Design review of an antibody Fv against a Cro/CI family regulator

The target is a Cro/CI family transcriptional regulator from Phenylobacterium sp., and the sequence used may be just one domain of it. Its site spans several helical segments and the loops beside them.

Target sequence: MQRSMLLSLPKETSVNIDTAIQAVGGKAALARKLGVTHQAVCLWSSQGYAPPQRAIQIAELSGVPGIALVSPTFRQMVHALMGD

Starting Fv: VH: EVQLQQSGPELVQPGASVKISCKTSGYDITESFMHWVKQSHGKSLEWIGGIDPYDGDTSYKQSFKDKATLTVDKSSSTAYMELNSLTSEDSAVYYCATGGPRYWGQGTLVTVSA VL: DILLTQSPAILSVSPGERVSFSCRASQSIYNNLHWFQQRINGSPRLLIEYATKSASGIPSRFSGSGSGTDFTLTINSVESEDIADYYCQQGLNYPRTFGSGTKLEIK

Predicted structure:
Amino acid sequence: MQRSMLLSLPKETSVNIDTAIQAVGGKAALARKLGVTHQAVCLWSSQGYAPPQRAIQIAELSGVPGIALVSPTFRQMVHALMGD
Amino acid sequence: EVQLQQSGPELVQPGASVKISCKTSGYDITESFMHWVKQSHGKSLEWIGGIDPYDGDTSYKQSFKDKATLTVDKSSSTAYMELNSLTSEDSAVYYCATGGPRYWGQGTLVTVSA
Amino acid sequence: DILLTQSPAILSVSPGERVSFSCRASQSIYNNLHWFQQRINGSPRLLIEYATKSASGIPSRFSGSGSGTDFTLTINSVESEDIADYYCQQGLNYPRTFGSGTKLEIK
Repeated sequence: MQRSMLLSLPKETSVNIDTAIQAVGGKAALARKLGVTHQAVCLWSSQGYAPPQRAIQIAELSGVPGIALVSPTFRQMVHALMGD
Repeated sequence: EVQLQQSGPELVQPGASVKISCKTSGYDITESFMHWVKQSHGKSLEWIGGIDPYDGDTSYKQSFKDKATLTVDKSSSTAYMELNSLTSEDSAVYYCATGGPRYWGQGTLVTVSA
Repeated sequence: DILLTQSPAILSVSPGERVSFSCRASQSIYNNLHWFQQRINGSPRLLIEYATKSASGIPSRFSGSGSGTDFTLTINSVESEDIADYYCQQGLNYPRTFGSGTKLEIK
């Protein structure tokens, strides 16, 4: 149950960094709210995730859970440490 | 103050095209995604698509991909939507809106004569 | 596409009454639900963003609640100026989607 549900959550209908970008009003809007360059947000969109510190900020701004905004490797590590 | 000023009403014949403008002020047009929304009969609101004015990247609802074309002229702070091959089903009020959307234009009535 | 179901289609109340508008999403949208007011011949006006946060300049009689799939807009004491259509809109994904609206009538 837990392992199966966790593996399915981030995949098909899952939210990700692009979802958060859309929710805040676009790449430029997110860049301004964070005080970063548009290019940085483009990089996050292209790679599919943001750095963990930024993911916390983006989650608060966008209403998208922070765990959905970090790298797959980082997410896997968090799940392992939390016993999920 | 954020303002979105749309072009005036259009009365057009079936098969024609129309280009609606949305002039922005009170913010930098490149700072926020521009959405376009259709409202038929003053009831249902239907998202058509949007454009990131910074790089011109567009997103369309599938049903509007062959109907609408979104562009931006950064130098005039104006977004545009062109609707092609108009039919009576395209008669509606069309809005531009920025943010999530958050701020809306006044709407542009398009009437396609039967 | 994320479907938003609003109910009821029409609310008819007396001035001073408390009224609630319902919006249900076909899947979890977390707190990404926004409420708009549209008066006759007007553009949509943002009332509540992110389910519970009042937009700037919105009277305190308007409040929002809910998360996940079930959301409520409440007017705690209806005034005649509140005659309008009310829409919910999900801000999570593209395509953006709207509920079909609830018409508020004042007796």

The helices contribute Thr19, Gln22 to Val24, Lys27 to Ala29, Arg32, His38 and Ala59 to Ser62. The loops contribute Pro10 to Val15, Gly25, Gly26 and Gly63 to Pro65. Binder residues are labelled HC or LC, for heavy or light chain, and numbered sequentially along each chain rather than by an antibody scheme; unlabelled residues are the target's.

All structures and binding outcomes here are computer predictions, not measurements. Each variant is built on the best design so far, the baseline, and compared with it. The first baseline is the starting Fv, which the model cannot place reliably on the target.

The first variant combines HC F33L and D55E with LC L92D and R96L, and its predicted affinity decreases. It trims an aromatic in CDR-H1, lengthens an acid in CDR-H2 and makes CDR-L3 more negative. With no dependable pose before or after, no single mutation can be blamed, and none is kept.

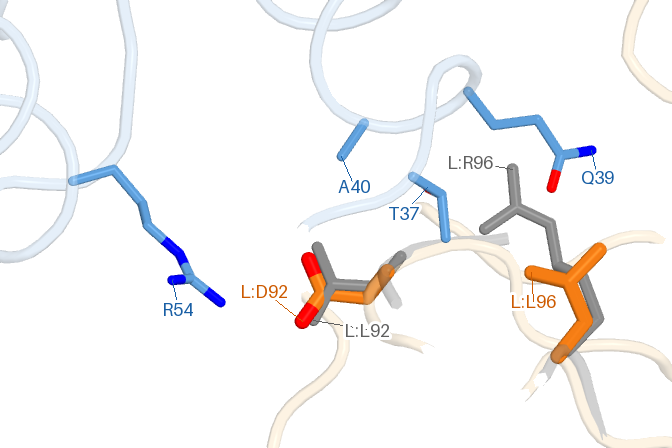
LC L92D and R96L near target Thr37, Gln39, Ala40 and Arg54, with the old binder overlaid on the new pose; old side chains are gray, new ones orange and target residues blue. Each close-up shows one of several predicted models, with close polar atoms joined by dashes; the description keeps to bonds found in a majority of the models.

LC G91E is expected to be a weaker binder. It puts a charged side chain into CDR-L3 where there was none, which may cost space or flexibility, but the placement remains too uncertain to tell.

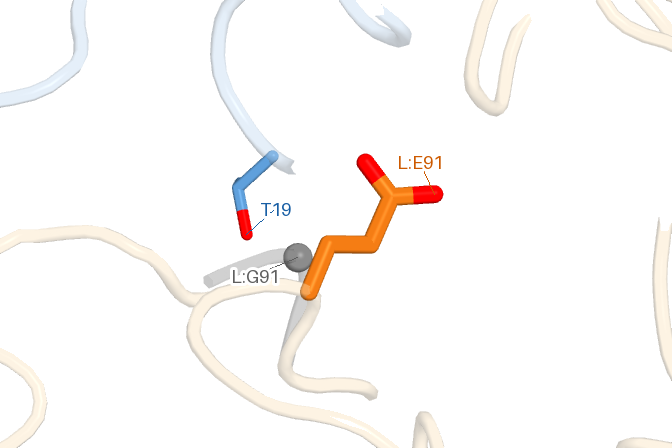
LC G91E near target Thr19, with the old binder overlaid on the new pose.

With LC Y30L, predicted affinity decreases. CDR-L1 gives up an aromatic ring and a hydroxyl, though there are no trustworthy contacts to show whether either matters here.

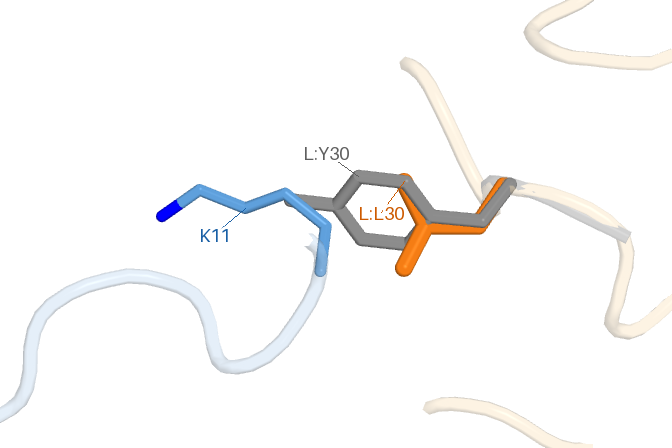
LC Y30L near target Lys11, with the old binder overlaid on the new pose.

LC R96P also lowers predicted affinity. Proline removes a positive charge and constrains the CDR-L3 backbone. The complex is still unresolved, so the cause is unknown.

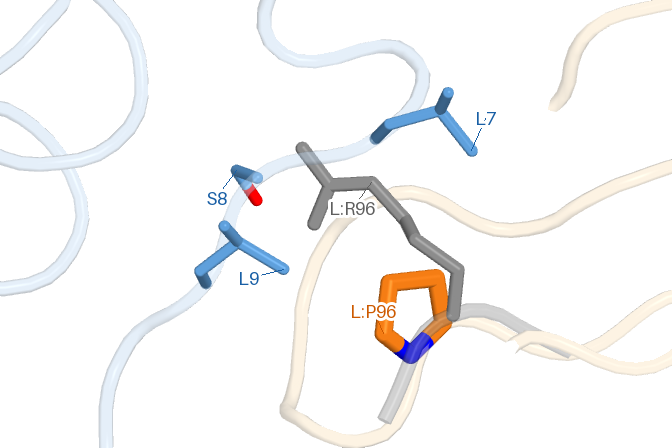
LC R96P near target Leu7, Ser8 and Leu9, with the old binder overlaid on the new pose.

HC S32Y and G99Y together with LC Q27L and L92W give what is expected to be a weaker binder. Adding aromatic and hydrophobic surface across four loops yields no reliable pose, and the starting Fv remains the baseline.

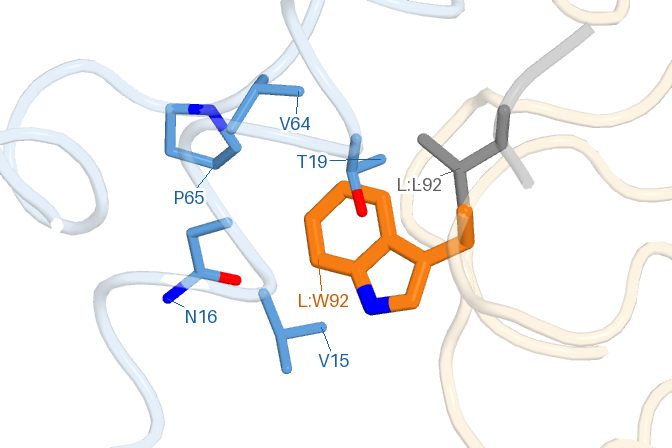
LC L92W with target Val15, Asn16, Thr19, Val64 and Pro65.

HC G100A increases predicted affinity and becomes the baseline. The Fv now has a credible pose, in which HC Ala100 in CDR-H3 only grazes Ala23 and Gly25. So light a contact hardly explains the gain. Alanine allows fewer backbone conformations than glycine, and it may steady the loop while staying small enough to fit against the target.

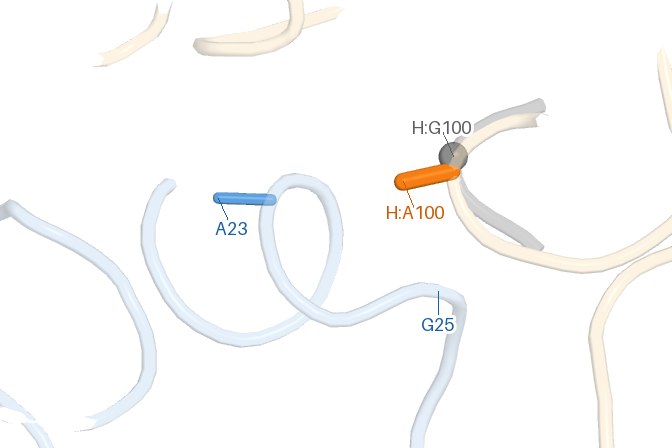
HC G100A with target Ala23 and Gly25.

LC L92I is expected to be a much weaker binder. In the baseline, LC Leu92 in CDR-L3 rests against Thr19; with isoleucine, the model no longer settles on a pose. The two residues are isomers, so shape is the likely issue: isoleucine branches next to the backbone and may crowd the loop or miss the surface that leucine reaches.

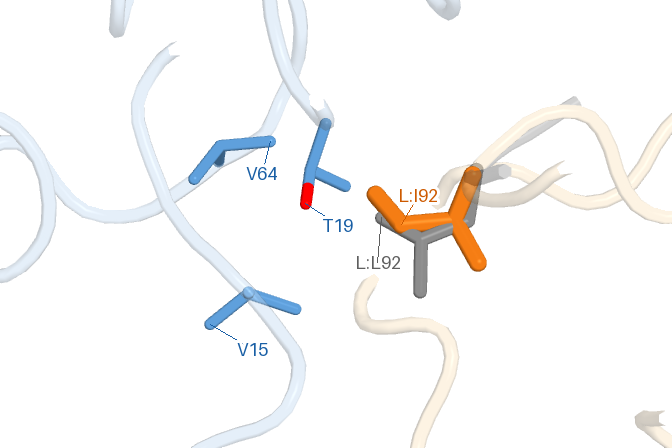
LC L92I with target Val15, Thr19 and Val64.

Predicted affinity decreases sharply with HC Y54H. HC Tyr54 in CDR-H2 lies against His38, and the mutation leaves the whole placement uncertain. A smaller, more polar imidazole probably makes a poorer packing partner for the target's histidine than the tyrosine ring does.

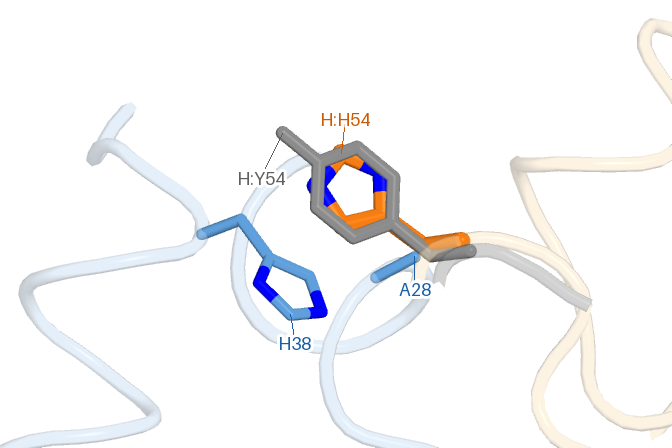
HC Y54H with target Ala28 and His38.

LC Y30L, tried again on the current baseline, brings a large decrease in predicted affinity. This time there is a contact to interpret: LC Tyr30 packs against Pro65, and with leucine the pose dissolves. Aromatic faces sit well on proline rings, which may be why leucine falls short on both backgrounds.

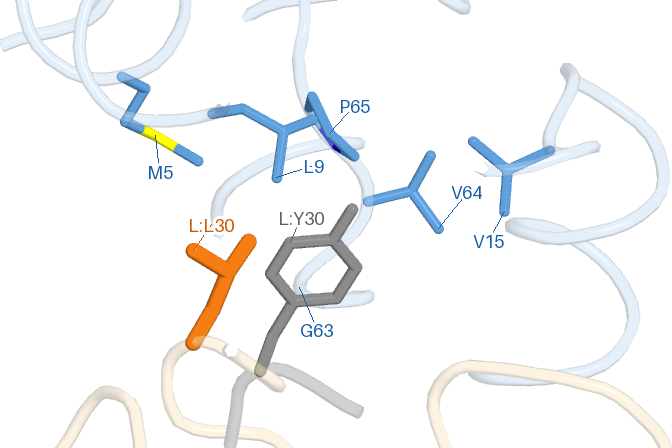
LC Y30L with target Met5, Leu9, Val15, Gly63, Val64 and Pro65.

HC D55Y is expected to bind far more weakly. HC Asp55 in CDR-H2 only brushes Lys27 and His38, yet with tyrosine no reliable pose survives. The old contacts are too slight to account for this, although a bulky ring or the loss of negative charge near Lys27 could contribute.

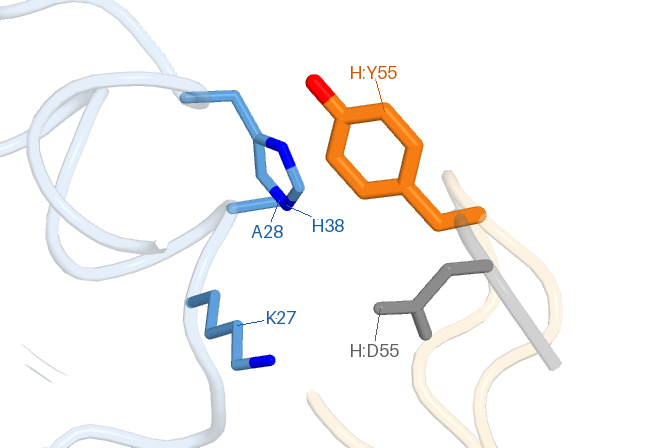
HC D55Y with target Lys27, Ala28 and His38.

HC F33N is expected to be a much stronger binder, and it takes over as the baseline. The contacts of this CDR-H1 position do not change: both residues pack against Gly25 and form a backbone-to-backbone hydrogen bond with it. The gains lie elsewhere, as HC Ser32 now hydrogen-bonds to the Gly25 backbone and the backbone of LC Ser28 bonds to Thr13. A compact, polar side chain may let the Fv seat better on a glycine loop, whose surface is mostly exposed main chain.

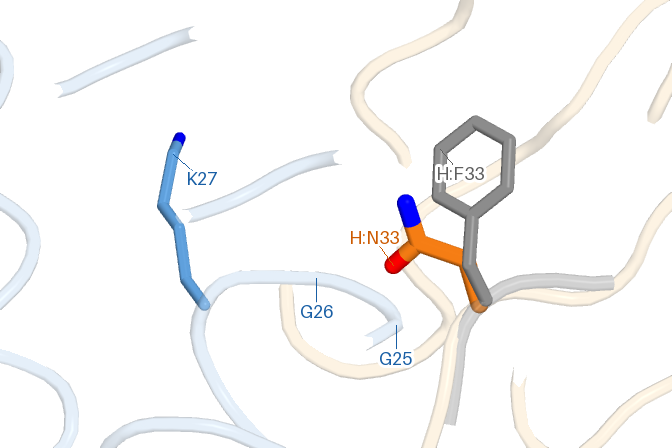
HC F33N with target Gly25, Gly26 and Lys27.

With LC R96W, predicted affinity decreases. LC Arg96 donates a hydrogen bond to the Gln22 backbone, whereas tryptophan makes only glancing contact with that residue. LC Tyr30 gains packing against Val15, evidently not enough to compensate. A long, flexible donor seems better able to reach this carbonyl than a rigid ring, so arginine stays.

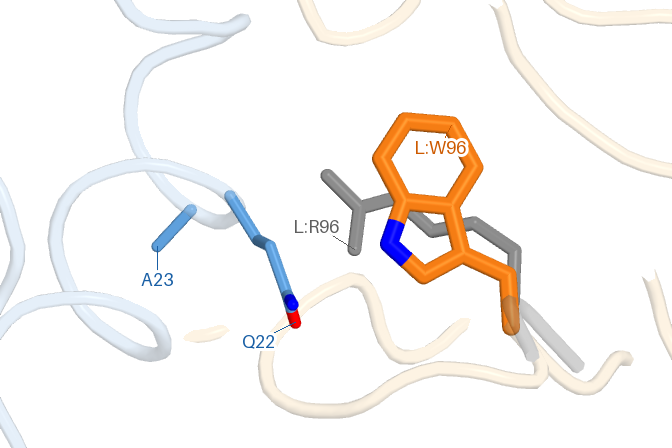
LC R96W with target Gln22 and Ala23.

The variant carrying HC S32D with LC N31R, N32V and N93L is expected to be a stronger binder, and all four mutations enter the baseline. At HC position 32, serine's hydrogen bond to the Gly25 backbone gives way to a salt bridge between aspartate and Arg32. LC Asn31 in CDR-L1 scarcely reached Ser62 and Gly63, while the longer arginine bonds to the Glu60 backbone and lies against Gly63. LC Val32 trades asparagine's hydrogen bond to the Ser62 backbone for packing on Gly63. In CDR-L3, LC Leu93 rests on Thr13, where asparagine had only faint contact with Thr19 and Gln22.

The surrounding interface shifts as well. The HC Glu31 backbone gains a hydrogen bond to Arg32, and LC Tyr30 bonds to the Thr13 backbone and packs against Val15. In exchange, HC Asp52 loses its hydrogen bond to His38, HC Asp57 its salt bridge with Lys27, and LC Tyr50 its bond to the Leu61 backbone. Charge pairing and closer LC packing are both plausible sources of the gain, but no mutation can be credited alone.

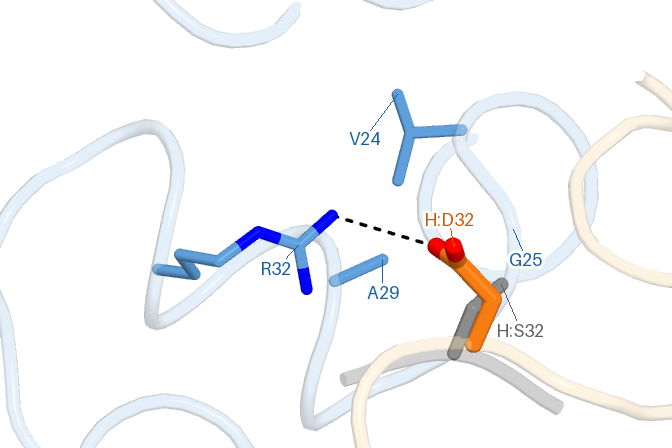
HC S32D with target Val24, Gly25, Ala29 and Arg32.

LC Y94F leaves predicted affinity essentially unchanged. Either ring packs against Gln22 from CDR-L3, suggesting that the hydroxyl is dispensable. Elsewhere, HC Asn33 gains a hydrogen bond to Gln22 and LC Arg31 one to the Ala59 backbone, while LC Gln27 loses its packing on Lys11 and LC Ser28 and Tyr30 lose their bonds to Thr13. These changes may roughly cancel, and the baseline keeps tyrosine.

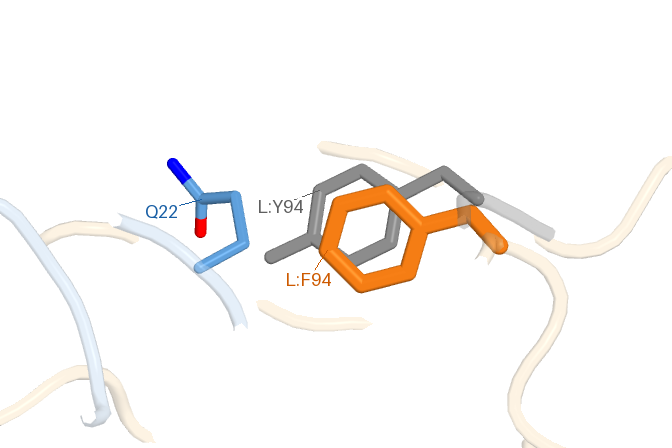
LC Y94F with target Gln22.

Combining HC D32H and N33Q with LC Y94L and R96K decreases predicted affinity greatly. HC His32 still hydrogen-bonds to Arg32, but the salt bridge is gone. HC Gln33 keeps the Gly25 contacts and adds a hydrogen bond to Gln22; LC Leu94 still packs against Gln22, and LC Lys96 still bonds to its backbone. Farther away, LC Gln27 loses its contacts with Lys11 and Thr13, and LC Ser28 its bond to Thr13. The missing charge pair and the loosened CDR-L1 are reasonable suspects, though the four mutations cannot be separated. None is kept.

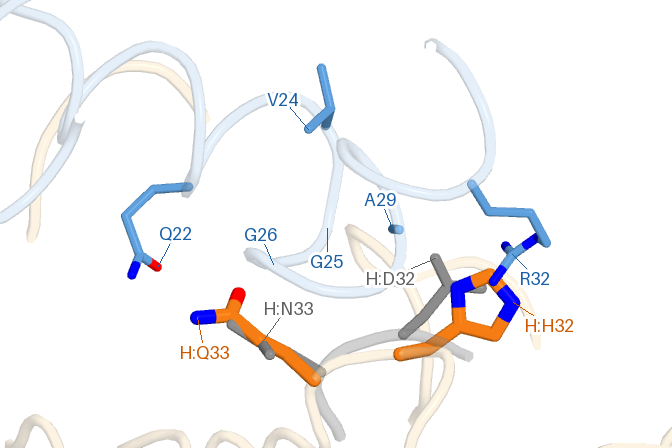
HC N33Q and D32H with target Gln22, Val24, Gly25, Gly26, Ala29 and Arg32.

HC E31D is expected to bind about as well as the baseline. Both acids in this CDR-H1 position pack against Arg32 and use their backbone to hydrogen-bond to Arg32 and to the Ala29 backbone. Aspartate adds a salt bridge with Arg32, which perhaps offers little because HC Asp32 already pairs with that charge. Glutamate is retained.

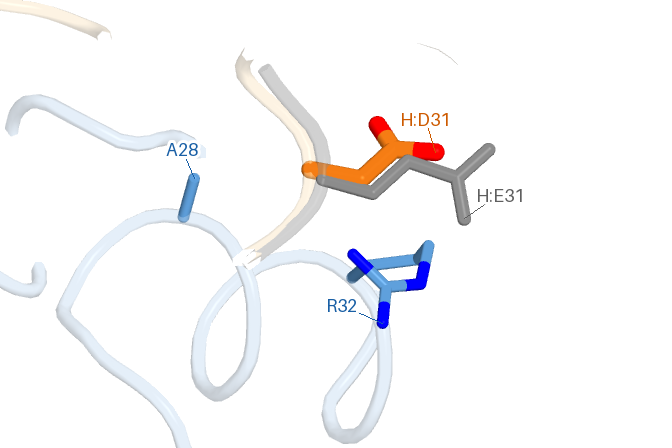
HC E31D with target Ala28 and Arg32.

The best design overall carries HC S32D, F33N and G100A with LC N31R, N32V and N93L. It has a confidently modelled interface and is expected to be a much stronger binder than the starting Fv.

Final Fv: VH: EVQLQQSGPELVQPGASVKISCKTSGYDITEDNMHWVKQSHGKSLEWIGGIDPYDGDTSYKQSFKDKATLTVDKSSSTAYMELNSLTSEDSAVYYCATGAPRYWGQGTLVTVSA VL: DILLTQSPAILSVSPGERVSFSCRASQSIYRVLHWFQQRINGSPRLLIEYATKSASGIPSRFSGSGSGTDFTLTINSVESEDIADYYCQQGLLYPRTFGSGTKLEIK

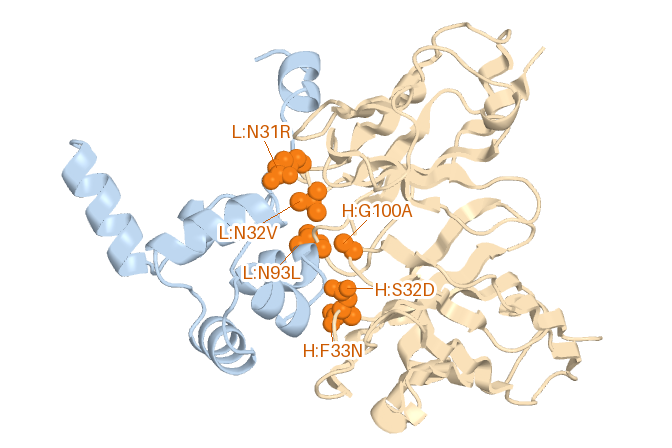
The whole final complex, with the target pale blue, the binder pale orange and side chains that differ from the start as orange spheres.

For this target, the predictions favor a binder that combines hydrogen bonds to exposed backbone with closely fitted packing. On the HC side, CDR-H1 holds Gly25, Ala29 and Arg32. The clearest single gain comes from a compact asparagine at HC 33. An acid at HC 32 pairs with Arg32, although its value is seen only in combination, and either acid serves at HC 31. HC 54 prefers tyrosine against His38, and HC 100 prefers alanine to glycine despite making no notable contact in the final model.

On the LC side, the predictions favor tyrosine at LC 30 against Val15 and Pro65, leucine at LC 92 against Val15 and Thr19, and arginine at LC 96 for the Gln22 backbone. Either tyrosine or phenylalanine suits LC 94. LC Gln27 and Ser28 hold Lys11 and Thr13, and LC Tyr50 bonds to the Ala23 backbone and packs against Ser62. LC Arg31, Val32 and Leu93, supported only as a group with HC Asp32, engage Glu60, Gly63 and Thr13.

The predictions argue against histidine at HC 54, tyrosine at HC 55, leucine at LC 30, glutamate at LC 91, isoleucine at LC 92, and proline or tryptophan at LC 96. They also caution against judging a mutation by its own contacts, since an added salt bridge can leave predicted affinity flat while a swap with unchanged local contacts can raise it greatly.